Client: My target is a bacterial ubiquinone/menaquinone biosynthesis methyltransferase: MRQPFHDIALQYDFLNDLLSFGIHRFWKRRLVAMLLKSRPQPRLVLDIATGTGDLAALFSKKVQTTSIIPLDPCSPMMDKGKLRFPHLKNWTVGRAEALPLKSKSVSIASCAFGIRNFSARKLAFQEIARVLEPGGLFGILEIHPIPAKLRYSPFRLFWNSIVPGIGMLFKQRAAYEYLRDTGAGFISSEDMVKELAYAFKLKTHKKLLAGGLVSLMVFERINEPENNDE

My starting binder is this nanobody: QVQLVESGGGLVQPGGSLRLSCVDSRSISDDDVLNWYRQAPGKERELVAALIEGGRTLYADSVKGRFTISRDNAKNTVYLQMRDLKPEDTAVYYCNLRDDRGNNVAPWGQGTQVTVSS

This is the structural model for those sequences.
């Protein structure tokens, strides 16, 4: 177990490119474009589980006066991002379960391929809901289990064989098996919509790759009525 | 320029207490988010505590119930009260202030060393 995590850290971008045939970079650009189309002049963007800062950098190319906060619990990953993107400021060490940010201050929150690693997902969603302003957007790009309609098809055999096989060709089979199995053990995008429904309205749900192994979702923070109960 | 000065560290035995202070050369706004971080040798810098609007506080799981963050606006000072200190709390402690747009208000200071050993 520990060896696959170490190997993945050394080759993470390569594995993502191989599994998605390099399209995860296009998916990240698409997510940013959809969020900025809905909120073209955000005051504050929070990139959760930023890693090396890919989404934050994409936002920075399309906005001028927006404050952008790349946030991750892992300082070494962000240190690599600081070298790649020296123009990004406000790199923040933190966890989604305890955001060191003011309530109702964030215009757009984003998370690409990070939600499956939250230690307390529902608590993280509560914190994201807290920091988002009313009408603010939460954009998600994430890997999910194989859709049910593909579970008993030739695609399941193909997927279970091809992903480890690619790993064998690059001497990283254990790492590819871990990525496959981690996605299989996570909740579906439909269940994620249910978990978010208490505070969010679904705006967009795109099922990517094999009918939903990857999803792109945009949620809007539900406006709260003014409350005069002090 | 704006400076953050941490103080109050020292050598203490396990189970002991310390109160760290962070003085800002300018006024601290009620809208600022006040943070304490720590970094042990060879380890990553981690968030220890945050004080947000309305007295809302956040704590790392490792310090919850033992550490308390607070502020004194009249003195432009942020405090971290540390109780029941353990050897794993040994680190350099840093304060950090963020404005309502999430921007860092000042550069990191030198920090204050806390050492917990018998």
């Amino acid at each position: 177990m520990r060896q696959p995590f170490h190997d993945i850290a050394l080759q993470y971008d390569f594995l993502n490119d191989l599994l998605s045939f390099g399209i995860h970079r296009f998916w990240k650009r698409r997510l940013v474009a959809m969020l900025l189309k809905s909120r073209p002049q955000p005051r504050l963007v929070l990139d959760i589980a930023t890693g090396t800062g890919d989404l934050a950098a994409l936002f920075s190319k399309k906005v001028q006066t927006t404050s952008i906060i790349p946030l991750d619990p892992c300082s070494p990953m962000m240190d690599k991002g600081k070298l790649r993107f020296p123009h990004l400021k406000n790199w923040t060490v933190g966890r989604a379960e305890a955001l060191p940010l003011k309530s109702k201050s964030v215009s757009i929150a984003s998370c690409a391929f990070g939600i499956r690693n939250f230690s307390a997902r529902k608590l993280a969603f509560q914190e994201i809901a807290r920091v988002l302003e009313p009408g603010g957007l939460f954009g998600i790009l994430e890997i999910h289990p194989i859709p049910a309609k593909l579970r008993y098809s030739p695609f399941r055999l193909f997927w279970n064989s091809i992903v480890p096989g690619i790993g064998m060709l690059f001497k990283q089979r254990a790492a590819y098996e871990y990525l496959r199995d981690t996605g299989a053990g996570f909740i579906s995008s439909e269940d994620m919509v249910k978990e978010l429904a208490y505070a969010f309205k679904l705006k967009t749900h795109k099922k990517l790759l094999a009918g939903g192994l990857v999803s792109l979702m945009v949620f809007e923070r539900i406006n709260e009525p003014e409350n005069n109960d002090e | 320029q704006v400076q953050l000065v941490e103080s109050g560290g020292g050598l203490v035995q396990p189970g002991g207490s310390l109160r760290l202070s962070c003085v800002d050369s300018r006024s601290i706004s009620d809208d600022d988010v006040l943070n304490w971080y720590r970094q042990a040798p060879g380890k990553e810098r981690e968030l220890v505590a945050a004080l947000i609007e309305g007295g809302r506080t956040l704590y790392a799981d490792s310090v919850k119930g033992r550490f308390t963050i607070s502020r004194d606006n009249a003195k432009n000072t942020v405090y971290l009260q540390m109780r029941d200190l353990k050897p794993e709390d040994t680190a350099v402690y840093y304060c950090n202030l963020r404005d309502d747009r999430g921007n860092n208000v000042a550069p990191w200071g030198q920090g204050t060393q806390v050492t917990v050993s018998s």

How does it sit?

Consultant: Structures and outcomes here are all computed, with nothing measured in a lab. Numbering runs sequentially along each chain.

The binder's V33, L47, A50, I52 and L58 gather around the target's hydrophobic A98–L101 loop. Nearby, binder D31 forms a salt bridge with target K102, binder R56 forms another with target E127, and binder E53 hydrogen-bonds to target S103. Framework Y37 and E44 rest on target V93 and S75/P76, respectively, while CDR3 makes polar contacts with target R43, T65, S67, N90 and T92.

Client: What do the binder mutations I52→Y and D100→N do?

Consultant: Predicted binding is far weaker, and no reliable pose emerges. Originally, I52 touches target L101 and D100 pairs with target R43. Tyrosine may crowd the loop, and asparagine gives up the negative charge.

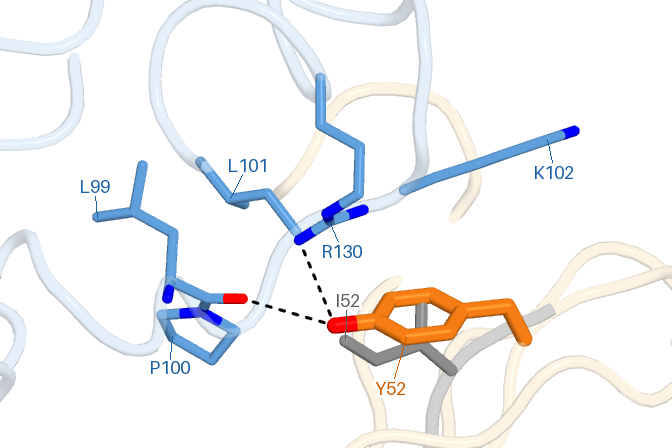
I52→Y near target L99–K102, with the old side chain gray, the new one orange and target residues blue. Here and below, any dashes link polar atoms that lie close in one sampled model; a bond that most other predictions lack is treated as absent in the text.

Client: And I52→N with D100→K?

Consultant: This design ranks far worse than the start and cannot be placed with confidence. Plausibly, polar asparagine suits target L101 poorly, while lysine turns attraction to target R43 into repulsion.

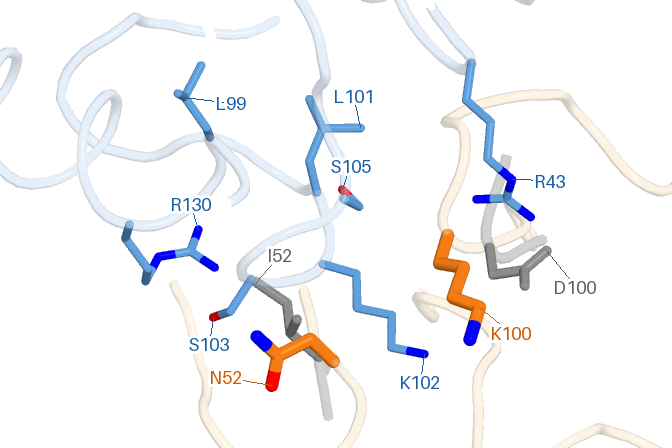
I52→N and D100→K, overlaid on the earlier pose, near target L101 and R43.

Client: What about D31→S and R98→Y?

Consultant: They bring a large predicted loss. Serine cannot keep the salt bridge to target K102, and a rigid ring may not reproduce arginine's hydrogen bond and packing with target T92. The new contacts are uncertain.

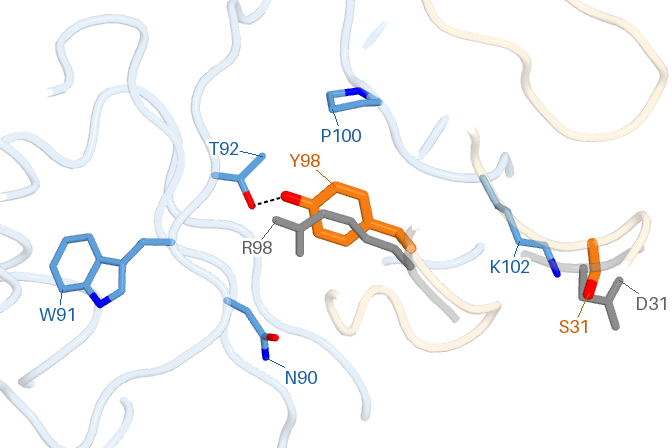
R98→Y and D31→S near target T92 and K102.

Client: How do L58→V and G102→Q fare?

Consultant: The modelled interface deteriorates sharply. The shorter valine keeps target A98 but loses L99. Where glycine grazes target I69 and N90, glutamine lies against target L44, L101 and K102. The binder's D31 and D100 also lose their salt bridges, suggesting that its loops shift.

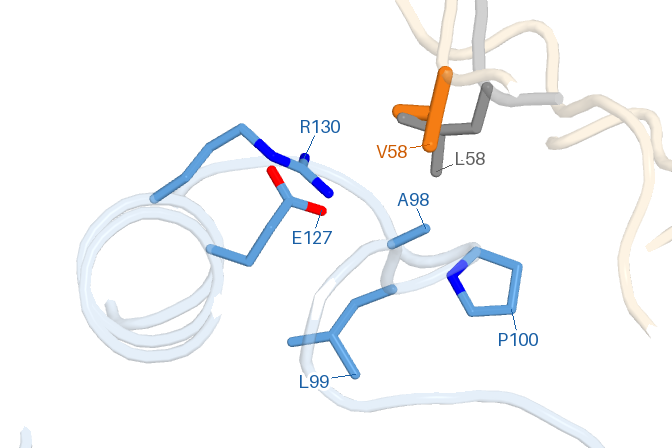
L58→V near target A98, L99 and P100.

Client: Suppose we combine E53→W and L58→E?

Consultant: That underperforms badly in silico, leaving the pose unresolved. Tryptophan probably disrupts E53's hydrogen bonds to target S103, while glutamate brings a charge to where leucine covers target A98 and L99.

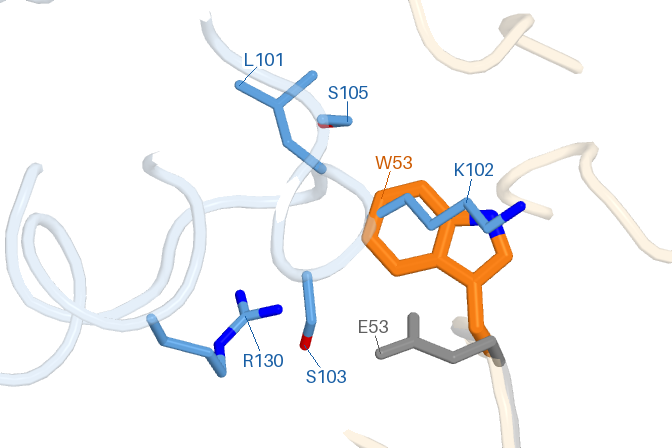
E53→W, overlaid on the earlier pose, near target K102 and S103.

Client: What happens with R98→K and G102→R?

Consultant: Predicted binding is much weaker, with no dependable placement. Lysine keeps the charge but lacks arginine's flat, branched tip, which may matter against target T92. Arginine at 102 could also crowd a spot where glycine hardly meets the target.

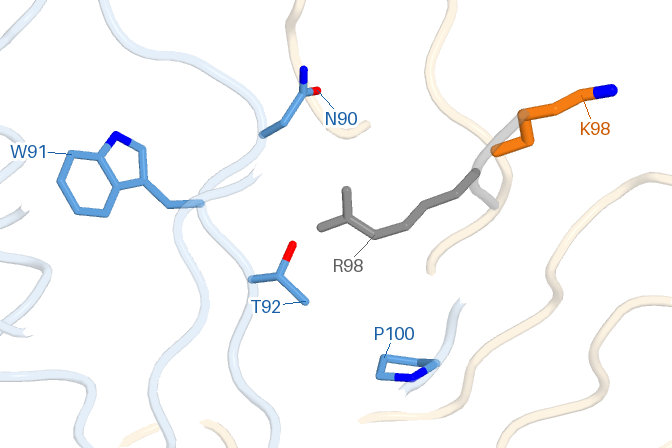
R98→K, overlaid on the earlier pose, near target W91 and T92.

Client: And L58→M with R101→Y?

Consultant: The pair ranks far worse. R101 lies along target R43 and hydrogen-bonds to the target's T65 backbone, which tyrosine may not manage. Methionine stays hydrophobic but is more flexible than leucine. Without a trustworthy pose, the cause stays open.

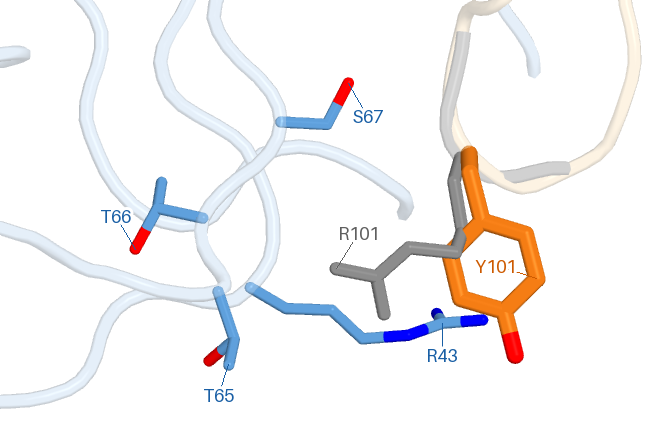
R101→Y near target R43, T65 and S67.

Client: How about R101→G and N103→K?

Consultant: It is a predicted loss, though smaller than those before. Glycine keeps the backbone hydrogen bond to target S67 but drops the contacts with target R43 and T65. Lysine still touches target N90, without asparagine's hydrogen bonds to it and S67. Removing the like charge beside target R43 apparently does not compensate.

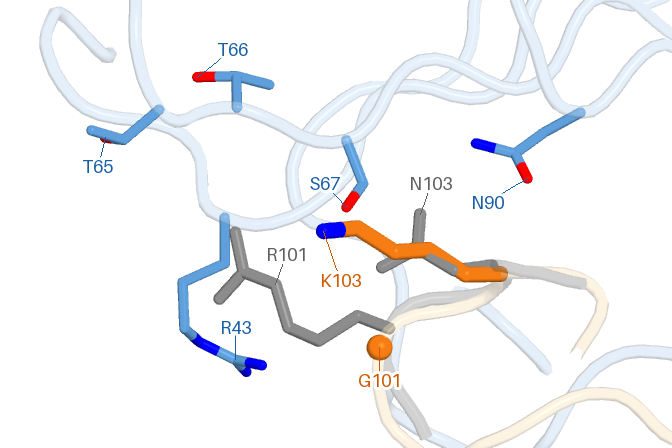
R101→G and N103→K near target R43, S67 and N90.

Client: What comes of R56→I and G102→Y?

Consultant: The modelled interface deteriorates greatly, and the binder's position is unclear. Isoleucine cannot form R56's salt bridge with target E127, and tyrosine may restrict a CDR3 bend that glycine permits.

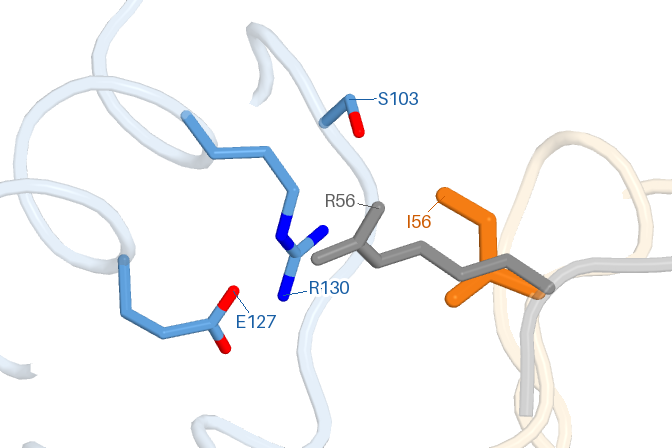
R56→I, overlaid on the earlier pose, near target E127 and R130.

Client: And I52→V plus R101→L?

Consultant: A large predicted loss follows, with no credible pose to inspect. Valine has less reach toward target L101, and leucine's side chain cannot hydrogen-bond to target T65. Either could be responsible.

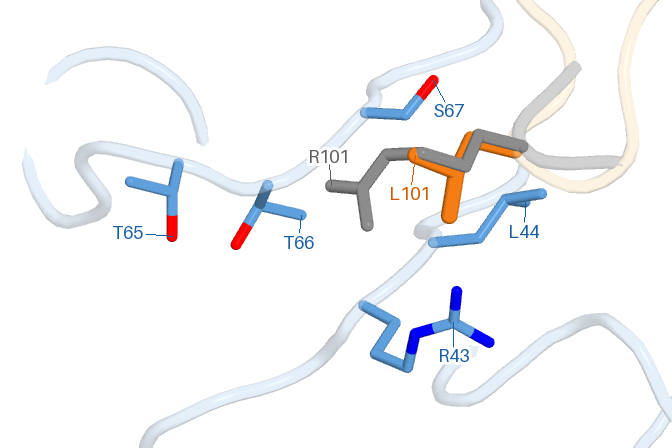
R101→L near target R43, T65 and S67.

Client: What about R101→K with G102→R?

Consultant: This ranks far worse than the start, which is still the running best. The new contacts cannot be read reliably, but lysine may miss arginine's bond to target T65, and another positive charge near target R43 may be unwelcome.

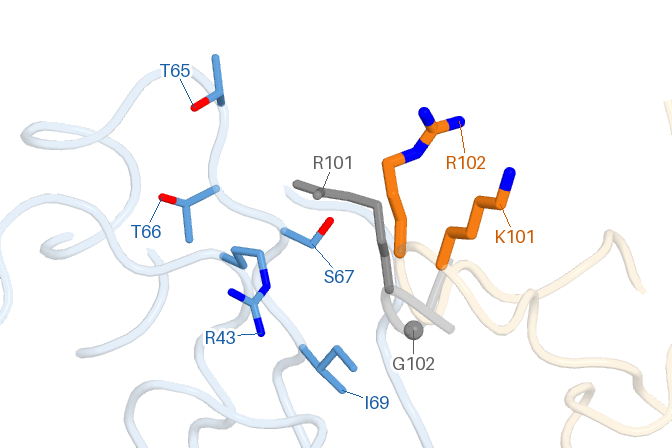
R101→K and G102→R near target R43, T65 and I69.

Client: How do N35→I and N104→S fare?

Consultant: The modelled interface improves, making this the running best. Asparagine at 35 only brushes target P100, whereas isoleucine packs against its nonpolar ring. Serine preserves the backbone hydrogen bond to target N90. The added packing is the likelier cause, though neither mutation appears alone. The gain comes despite binder L58 losing target L99 and binder D100 losing its backbone bond to target R43.

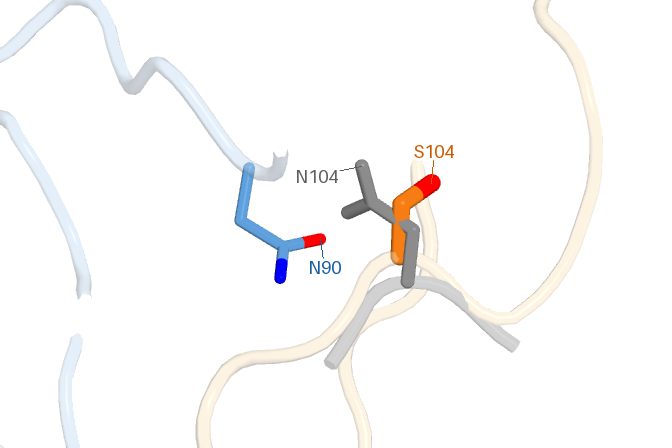
N104→S beside target N90.

Client: Keeping both, what do L58→F and N103→Q do?

Consultant: This design outperforms the running best in silico and replaces it. Phenylalanine keeps target A98 and extends to E127. Glutamine retains the hydrogen bond to target S67 and adds packing there, while touching target N90 without the former hydrogen bond. Both larger side chains may fill the interface better. Meanwhile, binder V33 trades target K102 for P100.

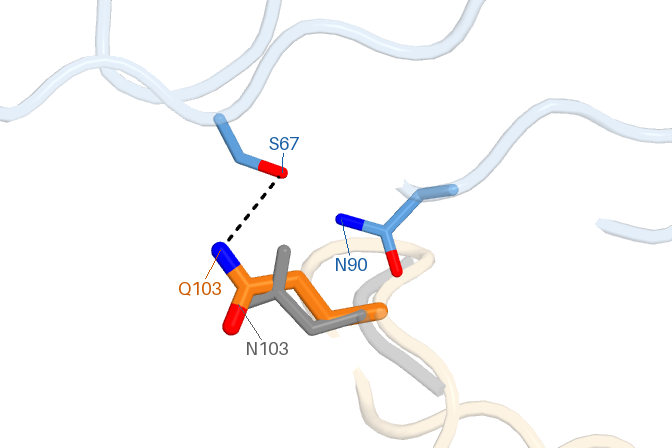
N103→Q beside target S67 and N90.

Client: From that design, what about I52→S and R56→V?

Consultant: Predicted binding is far weaker, and the pose is doubtful. In the running best, I52 rests on target P100 and R56 on target R130. The shorter replacements probably leave both surfaces less covered.

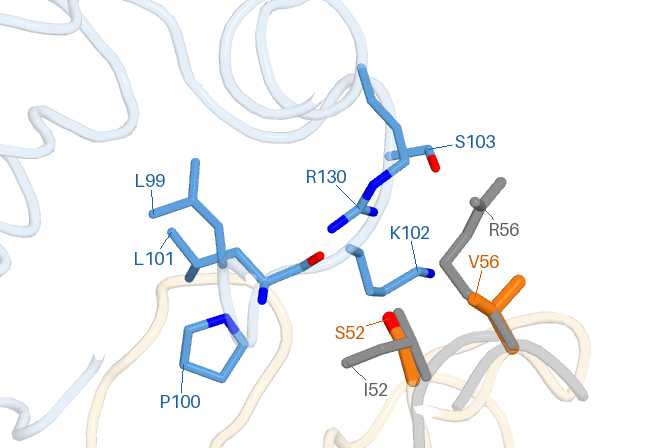
I52→S and R56→V, overlaid on the earlier pose, near target P100 and R130.

Client: And F58→L with R101→P?

Consultant: The design underperforms heavily in silico. Leucine exchanges target E127 for L99. Proline, lacking a backbone NH, makes none of arginine's hydrogen bonds and scarcely reaches target R43 or S67; binder Q103 loses S67 too. Since leucine serves in earlier running bests, proline is the likelier culprit.

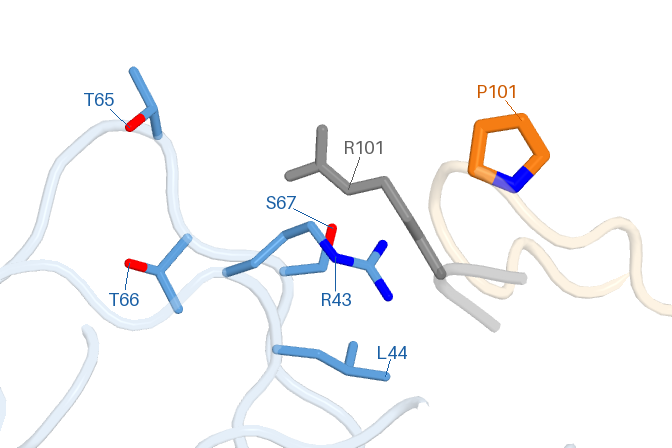
R101→P near target R43, T65 and S67.

Client: What happens with F58→T and D100→E?

Consultant: The ranking is essentially unchanged, so neither is carried forward. Threonine keeps target A98 but not E127. Glutamate loses the salt bridge to target R43 and only skims target L44, K102 and S105. New contacts from binder D31, V33 and E53 to target K102 and S103 may compensate, so that bridge looks dispensable here.

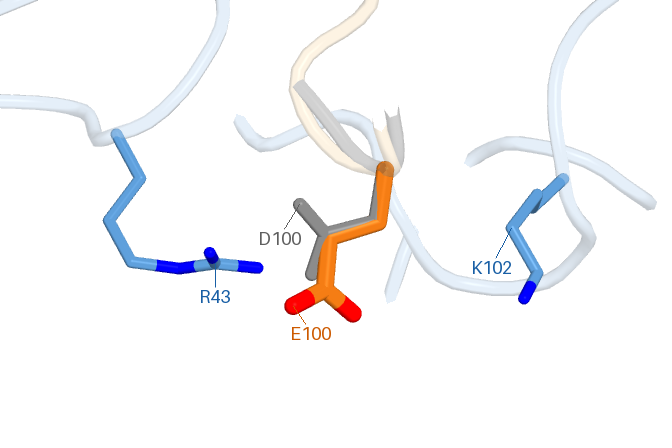
D100→E near target R43 and K102.

Client: How about V33→I and R98→Y?

Consultant: Together they give a large predicted loss, with no settled pose. V33 fits against target P100 and L101, where isoleucine may be too bulky. Tyrosine probably forfeits R98's hydrogen bonds to target T92 and the W91 backbone.

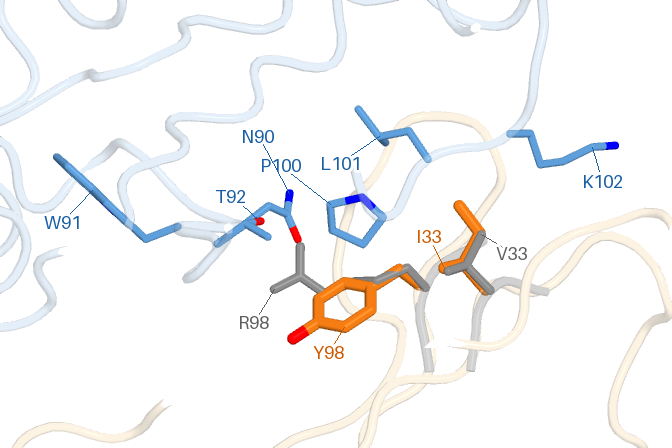
R98→Y and V33→I, overlaid on the earlier pose, near target W91, T92, P100 and L101.

Client: Which design is best overall?

Consultant: The one carrying N35→I, L58→F, N103→Q and N104→S ranks far better than the start and has a confidently predicted interface: QVQLVESGGGLVQPGGSLRLSCVDSRSISDDDVLIWYRQAPGKERELVAALIEGGRTFYADSVKGRFTISRDNAKNTVYLQMRDLKPEDTAVYYCNLRDDRGQSVAPWGQGTQVTVSS

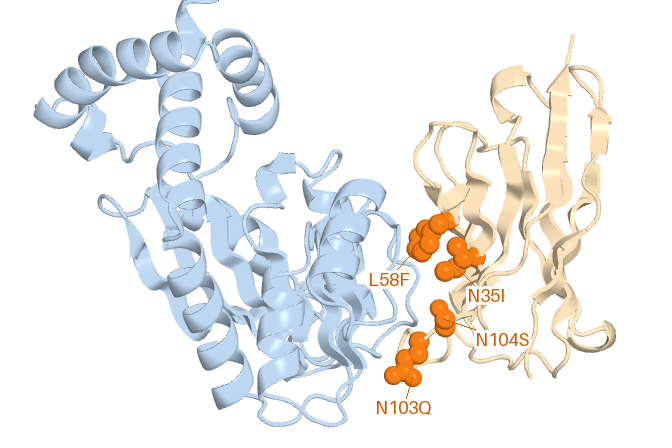
The whole final complex, target pale blue and binder pale orange, with side chains that differ from the start as orange spheres.

Client: So what does this target want from a binder?

Consultant: The predictions favor hydrophobic cover for target P100 and L101, supplied by binder V33, I35, L47 and I52, with Y37 on target V93. Binder position 58 meets target A98; phenylalanine suits it, though threonine is tolerated in one pairing.

Around that core, they favor polar partners: acidic D31 and E53 for target K102 and S103, R98 for target W91 and T92, and R101 and Q103 for target T65 and S67. Binder position 104 holds target N90 through its backbone. Keep binder R56 and R101 despite their positive neighbors, since every design replacing either ranks worse.

The predictions argue against bulky residues at binder position 102, against replacing I52 or R98, and against losing the negative charge at 100, even though its salt bridge can go. Because every mutation comes paired with another, these single-position preferences remain inferences.